# Nanobody variants against 4-carboxymuconolactone decarboxylase

## The starting design

The starting design is a nanobody (VHH) that sets all three of its binding loops, the CDRs, against helices and an adjoining loop of 4-carboxymuconolactone decarboxylase from Actinomycetota. Both the structures and the binding outcomes drawn from them are computed, not measured.

Target sequence: MTEPSDELRRRGLERMAEVYGFEFQDGAGDFWRYTTDHLFADIWNRPGLSTRDRRLMIIGLLAATGTIDVLGIQLPAAYKNGELDEDELREIVIFLSHYVGWPTGAKLNTLVEEVIGRGR

Starting design: EVQLVESGGGLVQPGGSLTLSCAASGFTIILNLMAWYRQAPGKKRELVAGIVAPGFIQYDDSVKGRFTISRDNAKNSVYLQMNSLRAEDTAVYYCARSWSWNSPDDADVWGQGTLVTVSS

In silico complex, binder last:
């Protein structure tokens, strides 16, 4: 049953589920194909950085760009997966606030404290 | 206090439409994974649709193309537009905040539920 791209798609969807903490239905189009078959199937699986390392990089990027809705995916996933504990999440808020500014830092703090409160 | 309050349920004929609403208080829906579940008599509570951000939406296969989940950040509310309703859609519909869509056990806040009855 395996066509050339079927294994990449399966691996990509599986990796997306691991990284985000929930399963995704398959999609269509070139953007989706590059997202599943390359970004997640290959890049997120490269051995040079851990999942946690890549997560920290993405959290910093999303904070800097103000992409708060995707932070609402990344932070709960990191916490539930055991990548970052509550102390580390609070350290991230302090550190990033000094680089992205206090208004964005306040939004990040609100999300982090919500995630921690749910986990208790 | 964290609360979810559903509304919009009722009696409708097959082929009809209903819009369910879920008003959240005590937290901001934009930063959280929100979902609609349903439970028919004698059945398990099952996912209908989930949303965490634009482009991060999931539907159960049985409702794809007929139901649409959306949110209104200004009203802190999640909606389920149900079209082309069938008898098998009859259930109590619940709004939830959740860690994931993998299981109802991952939900940490539930609403009281709203009954949808589809009958001739």
């Amino acid at each position: 049953m395996t066509e050339p791209s079927d294994e990449l798609r399966r691996r990509g969807l599986e990796r997306m589920a691991e990284v985000y903490g929930f399963e995704f239905q398959d999609g269509a189009g070139d953007f989706w194909r590059y997202t599943t078959d390359h970004l997640f199937a290959d890049i997120w699986n490269r051995p040079g950085l851990s999942t946690r390392d890549r997560r920290l990089m993405i959290i910093g990027l999303l904070a800097a760009t103000g992409t708060i809705d995707v932070l609402g995916i990344q932070l709960p996933a990191a916490y539930k997966n055991g990548e970052l504990d509550e102390d580390e999440l609070r350290e991230i808020v302090i550190f990033l606030s000094h680089y992205v500014g206090w208004p964005t830092g306040a939004k990040l703090n609100t999300l982090v404290e919500e995630v921690i409160g749910r986990g208790r | 206090e964290v609360q979810l309050v559903e509304s919009g349920g009722g009696l409708v004929q097959p082929g009809g439409s209903l819009t369910l609403s879920c008003a959240a208080s005590g937290f901001t829906i934009i930063l959280n994974l929100m979902a609609w579940y349903r439970q028919a008599p004698g059945k398990k509570r099952e996912l209908v649709a989930g949303i965490v951000a634009p482009g991060f939406i999931q539907y159960d296969d049985s409702v794809k193309g007929r139901f649409t989940i959306s949110r209104d950040n200004a009203k802190n509310s999640v909606y389920l537009q149900m079209n082309s309703l069938r008898a098998e859609d009859t259930a109590v519909y619940y709004c939830a905040r959740s860690w994931s869509w993998n299981s109802p056990d991952d939900a940490d806040v539930w609403g009281q539920g709203t009954l949808v009855t589809v009958s001739s």

Numbering runs sequentially along each chain and follows no antibody scheme. In CDR1, Leu31 rests on target Leu111, Asn32 hydrogen-bonds to target Glu114 and Arg118, and Leu33 meets target Phe22. In CDR2, Phe56 lies against target Tyr20, Phe24 and Ile73. In CDR3, Trp99 spans target helix residues including Pro76, Tyr79 and Val115, Trp101 sits on target Phe22, and Asp108 forms a salt bridge with target Arg118.

Each mutation is made in the best design so far and compared with it.

## W101I

Modelled with the target, the W101I variant appears to be a weaker binder. Trp101 in CDR3 lies against target Phe22, whereas Ile101 cannot be placed reliably. A broad aromatic ring probably suits this phenylalanine better than a short branched chain. The starting design stays.

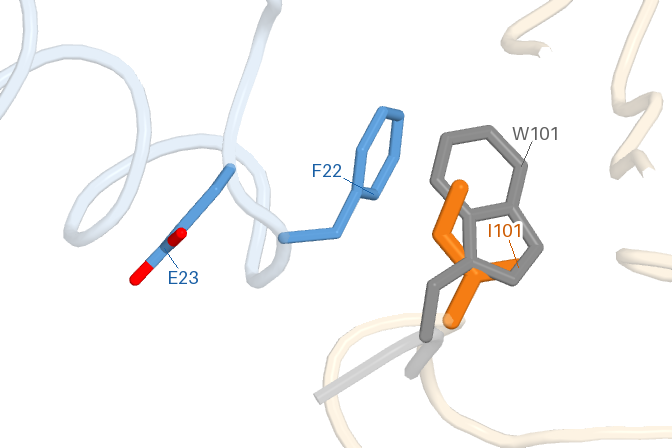
W101I near target Phe22 and Glu23, with the old side chain in gray, the new one in orange and target residues in blue. Each close-up shows one of several predicted models, with close polar atoms joined by dashes; some don't hold up in repeat predictions, and the text doesn't count them.

## L31Y

L31Y is predicted to be strongly affinity-enhancing. Tyr31 keeps the leucine's contact with target Leu111 and also reaches target Ile68, while binder Asn102 gains packing against target Glu23. The ring may fit this helical surface better than leucine, though the added contacts need not be the cause. L31Y is carried forward.

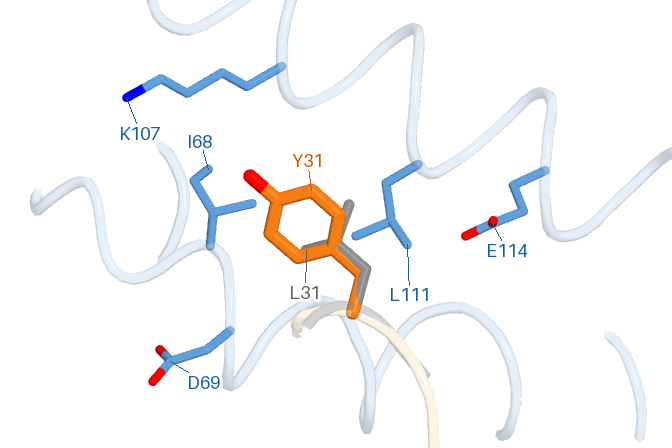
L31Y with target Ile68, Asp69, Lys107, Leu111 and Glu114.

## N32S

N32S seems inconsequential for predicted binding. Asn32 hydrogen-bonds to target Glu114 and Arg118, and the shorter serine only grazes Arg118. Those bonds may offer little net benefit, as is common for polar groups that water can also satisfy. Asn32 stays.

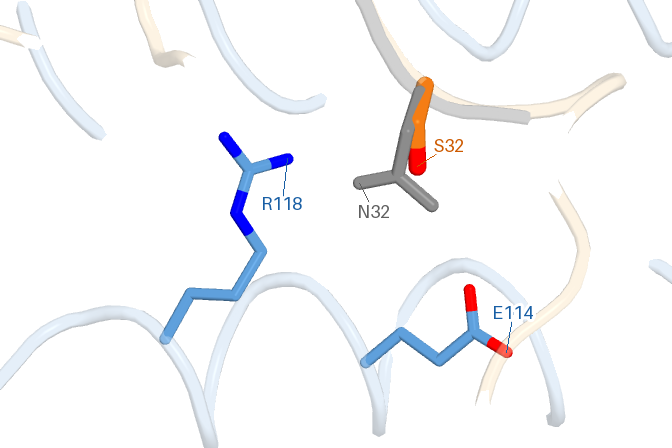
N32S with target Glu114 and Arg118.

## N32D

For N32D, computed affinity worsens. Asp32 trades the asparagine's hydrogen bonds for a salt bridge with target Arg118, but brings a negative charge close to target Glu114. Binder Tyr31, Val52 and Asn102 also lose packing on target Leu111, Phe22 and Glu23, respectively. Since neutral serine is tolerated, the charge is a likelier problem than the missing bonds. N32D is dropped.

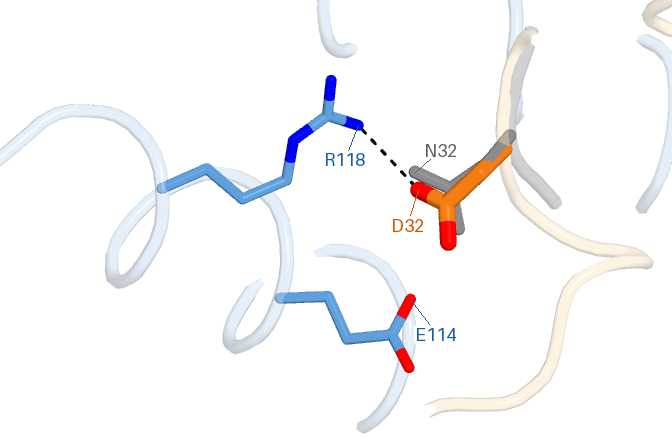
N32D with target Glu114 and Arg118.

## Q58Y

If Q58Y is introduced, binding is expected to improve. Gln58 in CDR2 rests on target Gln25 and hydrogen-bonds to its backbone, while Tyr58 keeps only the packing. A flat, less flexible side chain may cover this target loop well enough to outweigh the lost bond. Q58Y joins L31Y in the best design so far.

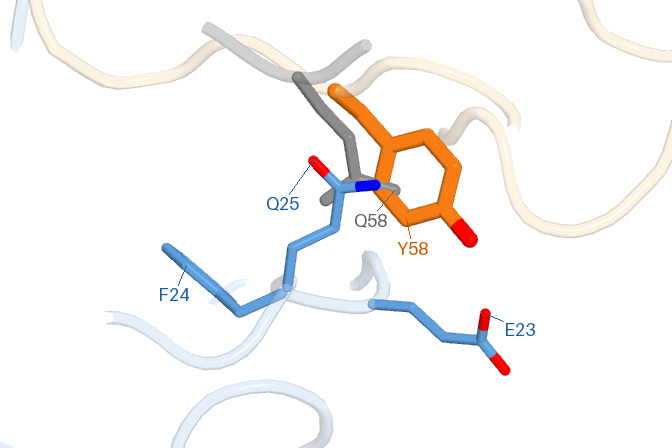
Q58Y with target Glu23, Phe24 and Gln25.

## T28R

With T28R, modelled binding holds steady. Threonine and arginine alike merely brush target Glu114, and the new positive charge forms no salt bridge. This CDR1 position appears too peripheral to matter much, and Thr28 stays.

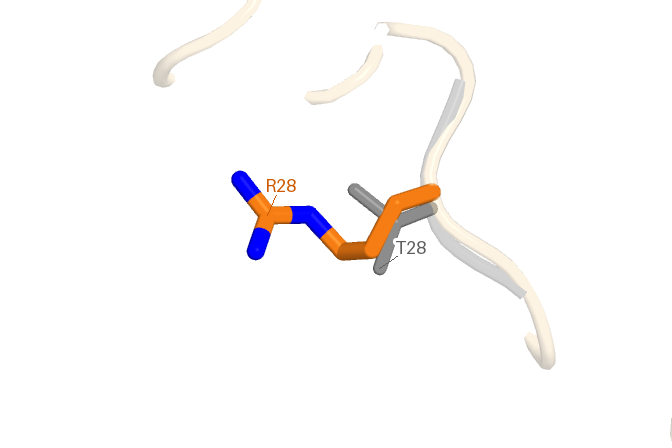
T28R, with no target residue close enough to be drawn.

## Y31S

The Y31S variant looks no different as a binder in the model. Ser31 keeps the contact with target Leu111 and gives up the one with Ile68. Reaching Ile68 therefore seems insufficient to explain tyrosine's advantage over leucine. Tyr31 is retained.

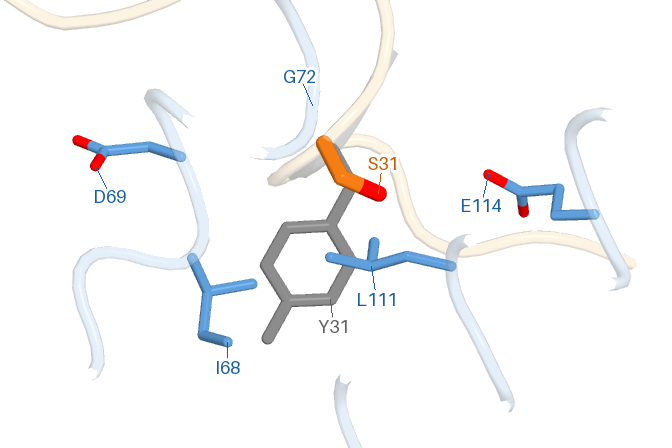
Y31S with target Ile68, Asp69, Gly72, Leu111 and Glu114.

## R97Q

R97Q is computed to be affinity-reducing. Arg97 in CDR3 lies against target Arg118 despite their shared positive charge, and Gln97 hardly reaches it. Arginines can stack, and binder Asp108 may offset their repulsion, so the lost packing plausibly costs more than removing the charge saves. Arg97 stays.

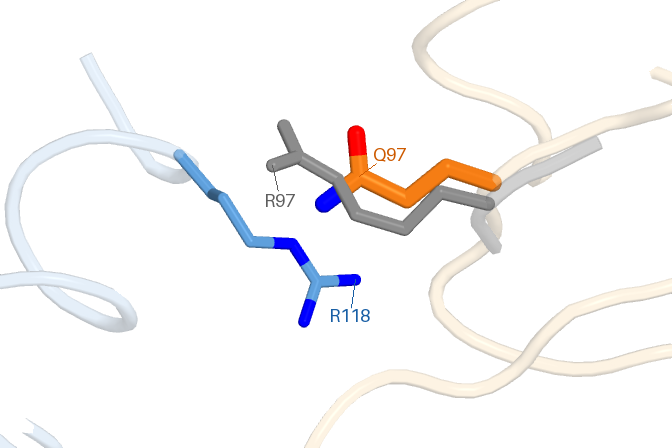
R97Q with target Arg118.

## P54L

P54L appears highly favorable to predicted binding. Pro54 in CDR2 only skims target Asp69, whereas Leu54 settles against target Val70. Binder Ala53 also gains packing on target Ile73, as does binder Asp108 on target Arg118. Leucine probably covers a hydrophobic spot that proline cannot reach, and removing the proline ring may let the loop adjust. P54L is carried forward with L31Y and Q58Y.

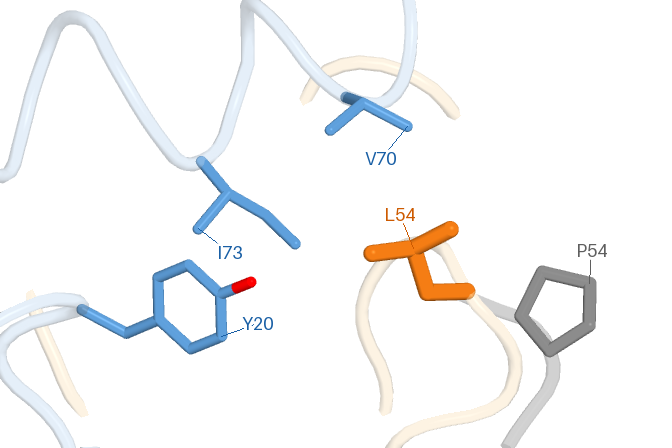
P54L with target Tyr20, Val70 and Ile73, the old binder laid onto the new pose.

## F56W

Under F56W, computed affinity is maintained. Either ring contacts target Tyr20, Phe22, Phe24 and Ile73, and binder Tyr58 now also meets Phe24. This largely aromatic patch seems to have room for tryptophan without rewarding its extra size. Phe56 stays.

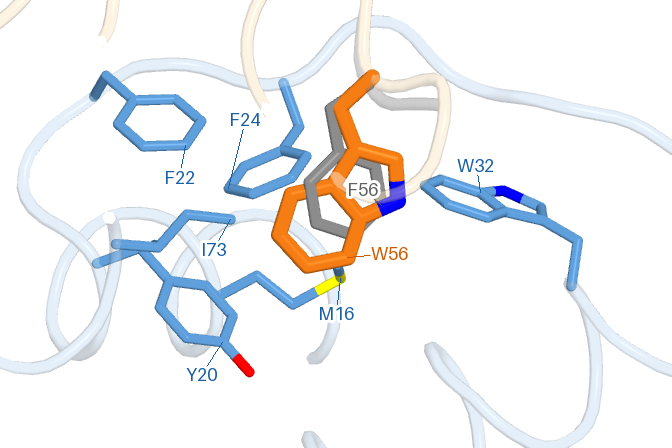
F56W with target Met16, Tyr20, Phe22, Phe24, Trp32 and Ile73.

## Y31I

If Y31I is introduced, binding is expected to weaken. In the best design so far, Tyr31 lies on target Ile68 and Asp69. Ile31 contacts Ile68 and Leu111 instead, and binder Asp108 loses its packing on target Arg118. Isoleucine, like leucine, may be a poor match for a site bordered by acidic residues. Y31I is dropped.

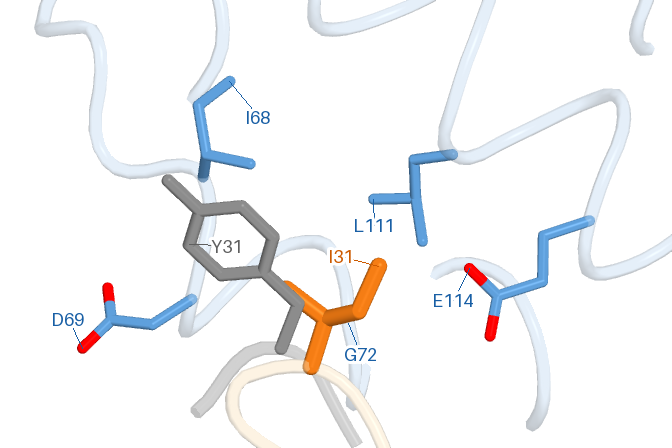
Y31I with target Ile68, Asp69, Gly72, Leu111 and Glu114.

## W101V

With W101V, predicted binding weakens sharply. Trp101 by now both covers target Phe22 and hydrogen-bonds to the backbone of target Glu23, while the valine's placement is uncertain. Like isoleucine, valine has neither an aromatic face nor a side-chain hydrogen-bond donor, which may explain both results. Trp101 stays.

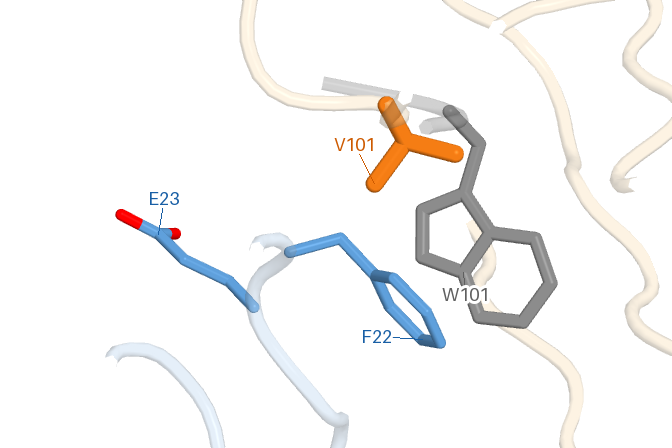
W101V with target Phe22 and Glu23.

## S98D

The modelled S98D variant appears to be a far weaker binder. The backbone hydrogen bond from this CDR3 position to target Arg118 survives, but the aspartate adds no salt bridge, and binder Asn102 loses its packing on target Phe22 and Glu23. The larger, charged side chain may disturb the shape of CDR3. Ser98 is retained.

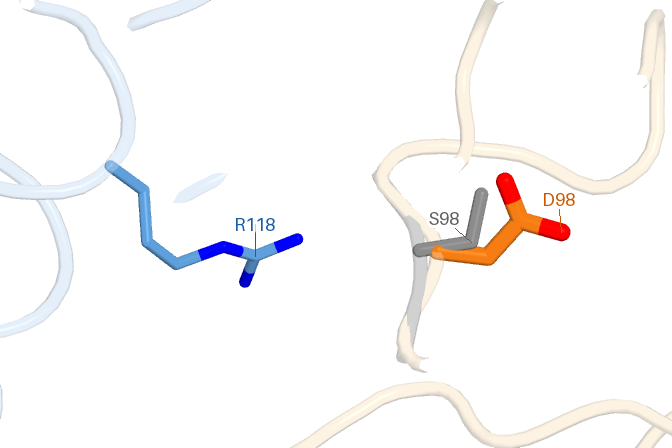
S98D with target Arg118.

## A53I

A53I is predicted to reduce affinity. Both side chains touch target Asp69 and Ile73, so the added bulk in CDR2 finds no new partner. Binder Tyr31 regains target Leu111, while binder Asp108 loses packing on target Arg118, suggesting that crowding shifts the nanobody. Ala53 stays.

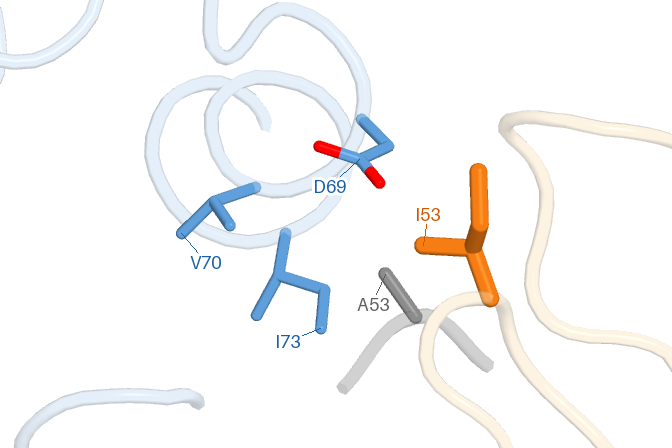
A53I with target Asp69, Val70 and Ile73.

## L33G

L33G seems highly unfavorable to computed binding. Glycine gives up nearly all of the leucine's contact with target Phe22. Although binder Tyr31 picks up target Leu111, binder Phe56 comes away from target Tyr20, Phe22 and Ile73. Leu33 thus probably supports the neighboring aromatic cluster as well as making its own contact, and it is kept.

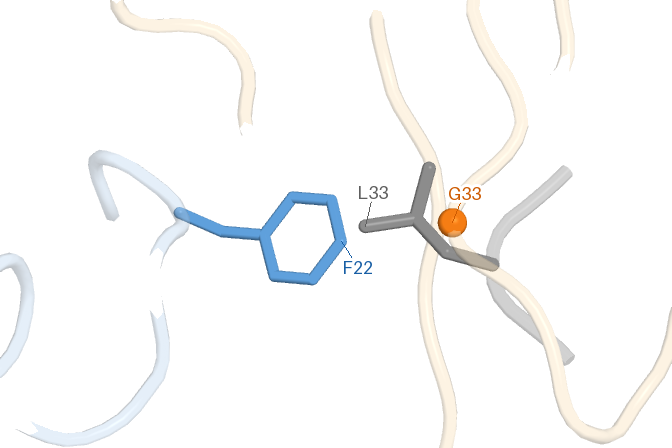
L33G with target Phe22.

## Y31S revisited

When Y31S is made with Leu54 present, predicted affinity is again maintained. The tyrosine's packing on target Ile68 and Asp69 gives way to glancing contacts with these residues and with Gly72, Leu111 and Glu114. Binder Tyr58 gains contact with target Phe24, which may compensate. Tyr31 stays, although its ring appears dispensable.

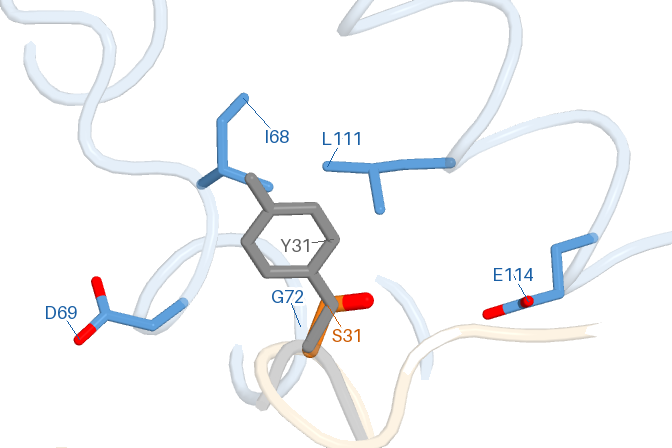
Y31S with target Ile68, Asp69, Gly72, Leu111 and Glu114.

## Y31K

If Y31K is introduced, binding is expected to weaken. Lys31 rests on target Ile68 and Leu111, in place of the tyrosine's Ile68 and Asp69, and forms no salt bridge with the nearby acids. Binder Asn32 also loses its hydrogen bond to target Glu114. Lysine may act here mainly through its aliphatic stem, resembling leucine and isoleucine. Y31K is dropped.

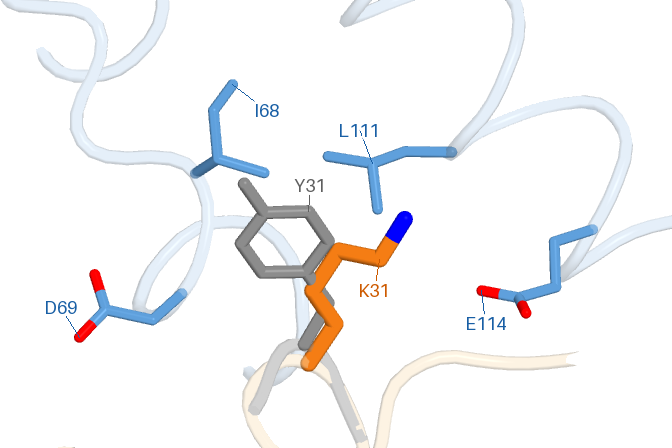
Y31K with target Ile68, Asp69, Leu111 and Glu114.

## The best design overall

The highest-ranked design carries L31Y, P54L and Q58Y. It is predicted to bind far better than the starting design, and its interface is modelled with confidence.

Final design: EVQLVESGGGLVQPGGSLTLSCAASGFTIIYNLMAWYRQAPGKKRELVAGIVALGFIYYDDSVKGRFTISRDNAKNSVYLQMNSLRAEDTAVYYCARSWSWNSPDDADVWGQGTLVTVSS

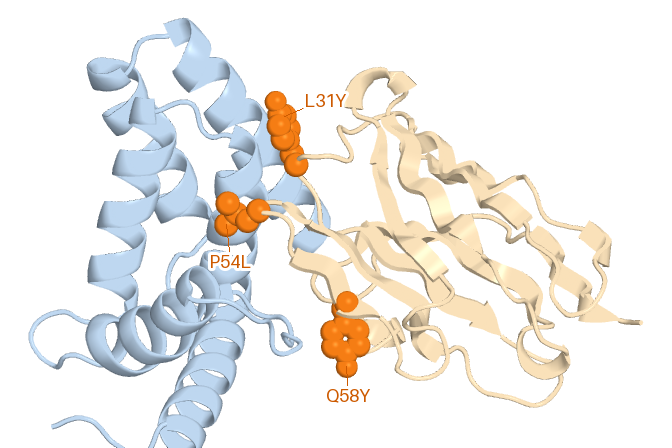
The whole final complex, with the target in pale blue, the binder in pale orange and the side chains that differ from the start as orange spheres.

## What this target wants from a binder

The predictions favor hydrophobic and aromatic cover around target Phe22, Val70 and Ile73. On the binder, this means leucine at 33 and 54, tryptophan at 101, and phenylalanine or tryptophan at 56, with a small alanine at 53. Tyrosine is preferred to glutamine at 58, beside target Gln25. At binder position 31, tyrosine and serine fare better than leucine, isoleucine or lysine, a pattern the contacts do not fully explain.

Around target Arg118, the predictions favor keeping binder Arg97 and Ser98, with a neutral asparagine or serine at 32. Binder Trp99 and Asp108 also contact this region, but neither is varied, so their importance is inferred from structure alone.

The changes to avoid, by these predictions, are branched aliphatic residues at 101, removal of the side chain at 33, added bulk at 53 and aspartate at 32 or 98. Charge matching alone is a poor guide here, since neither adding an acid near target Arg118 nor removing the arginine beside it improves modelled binding.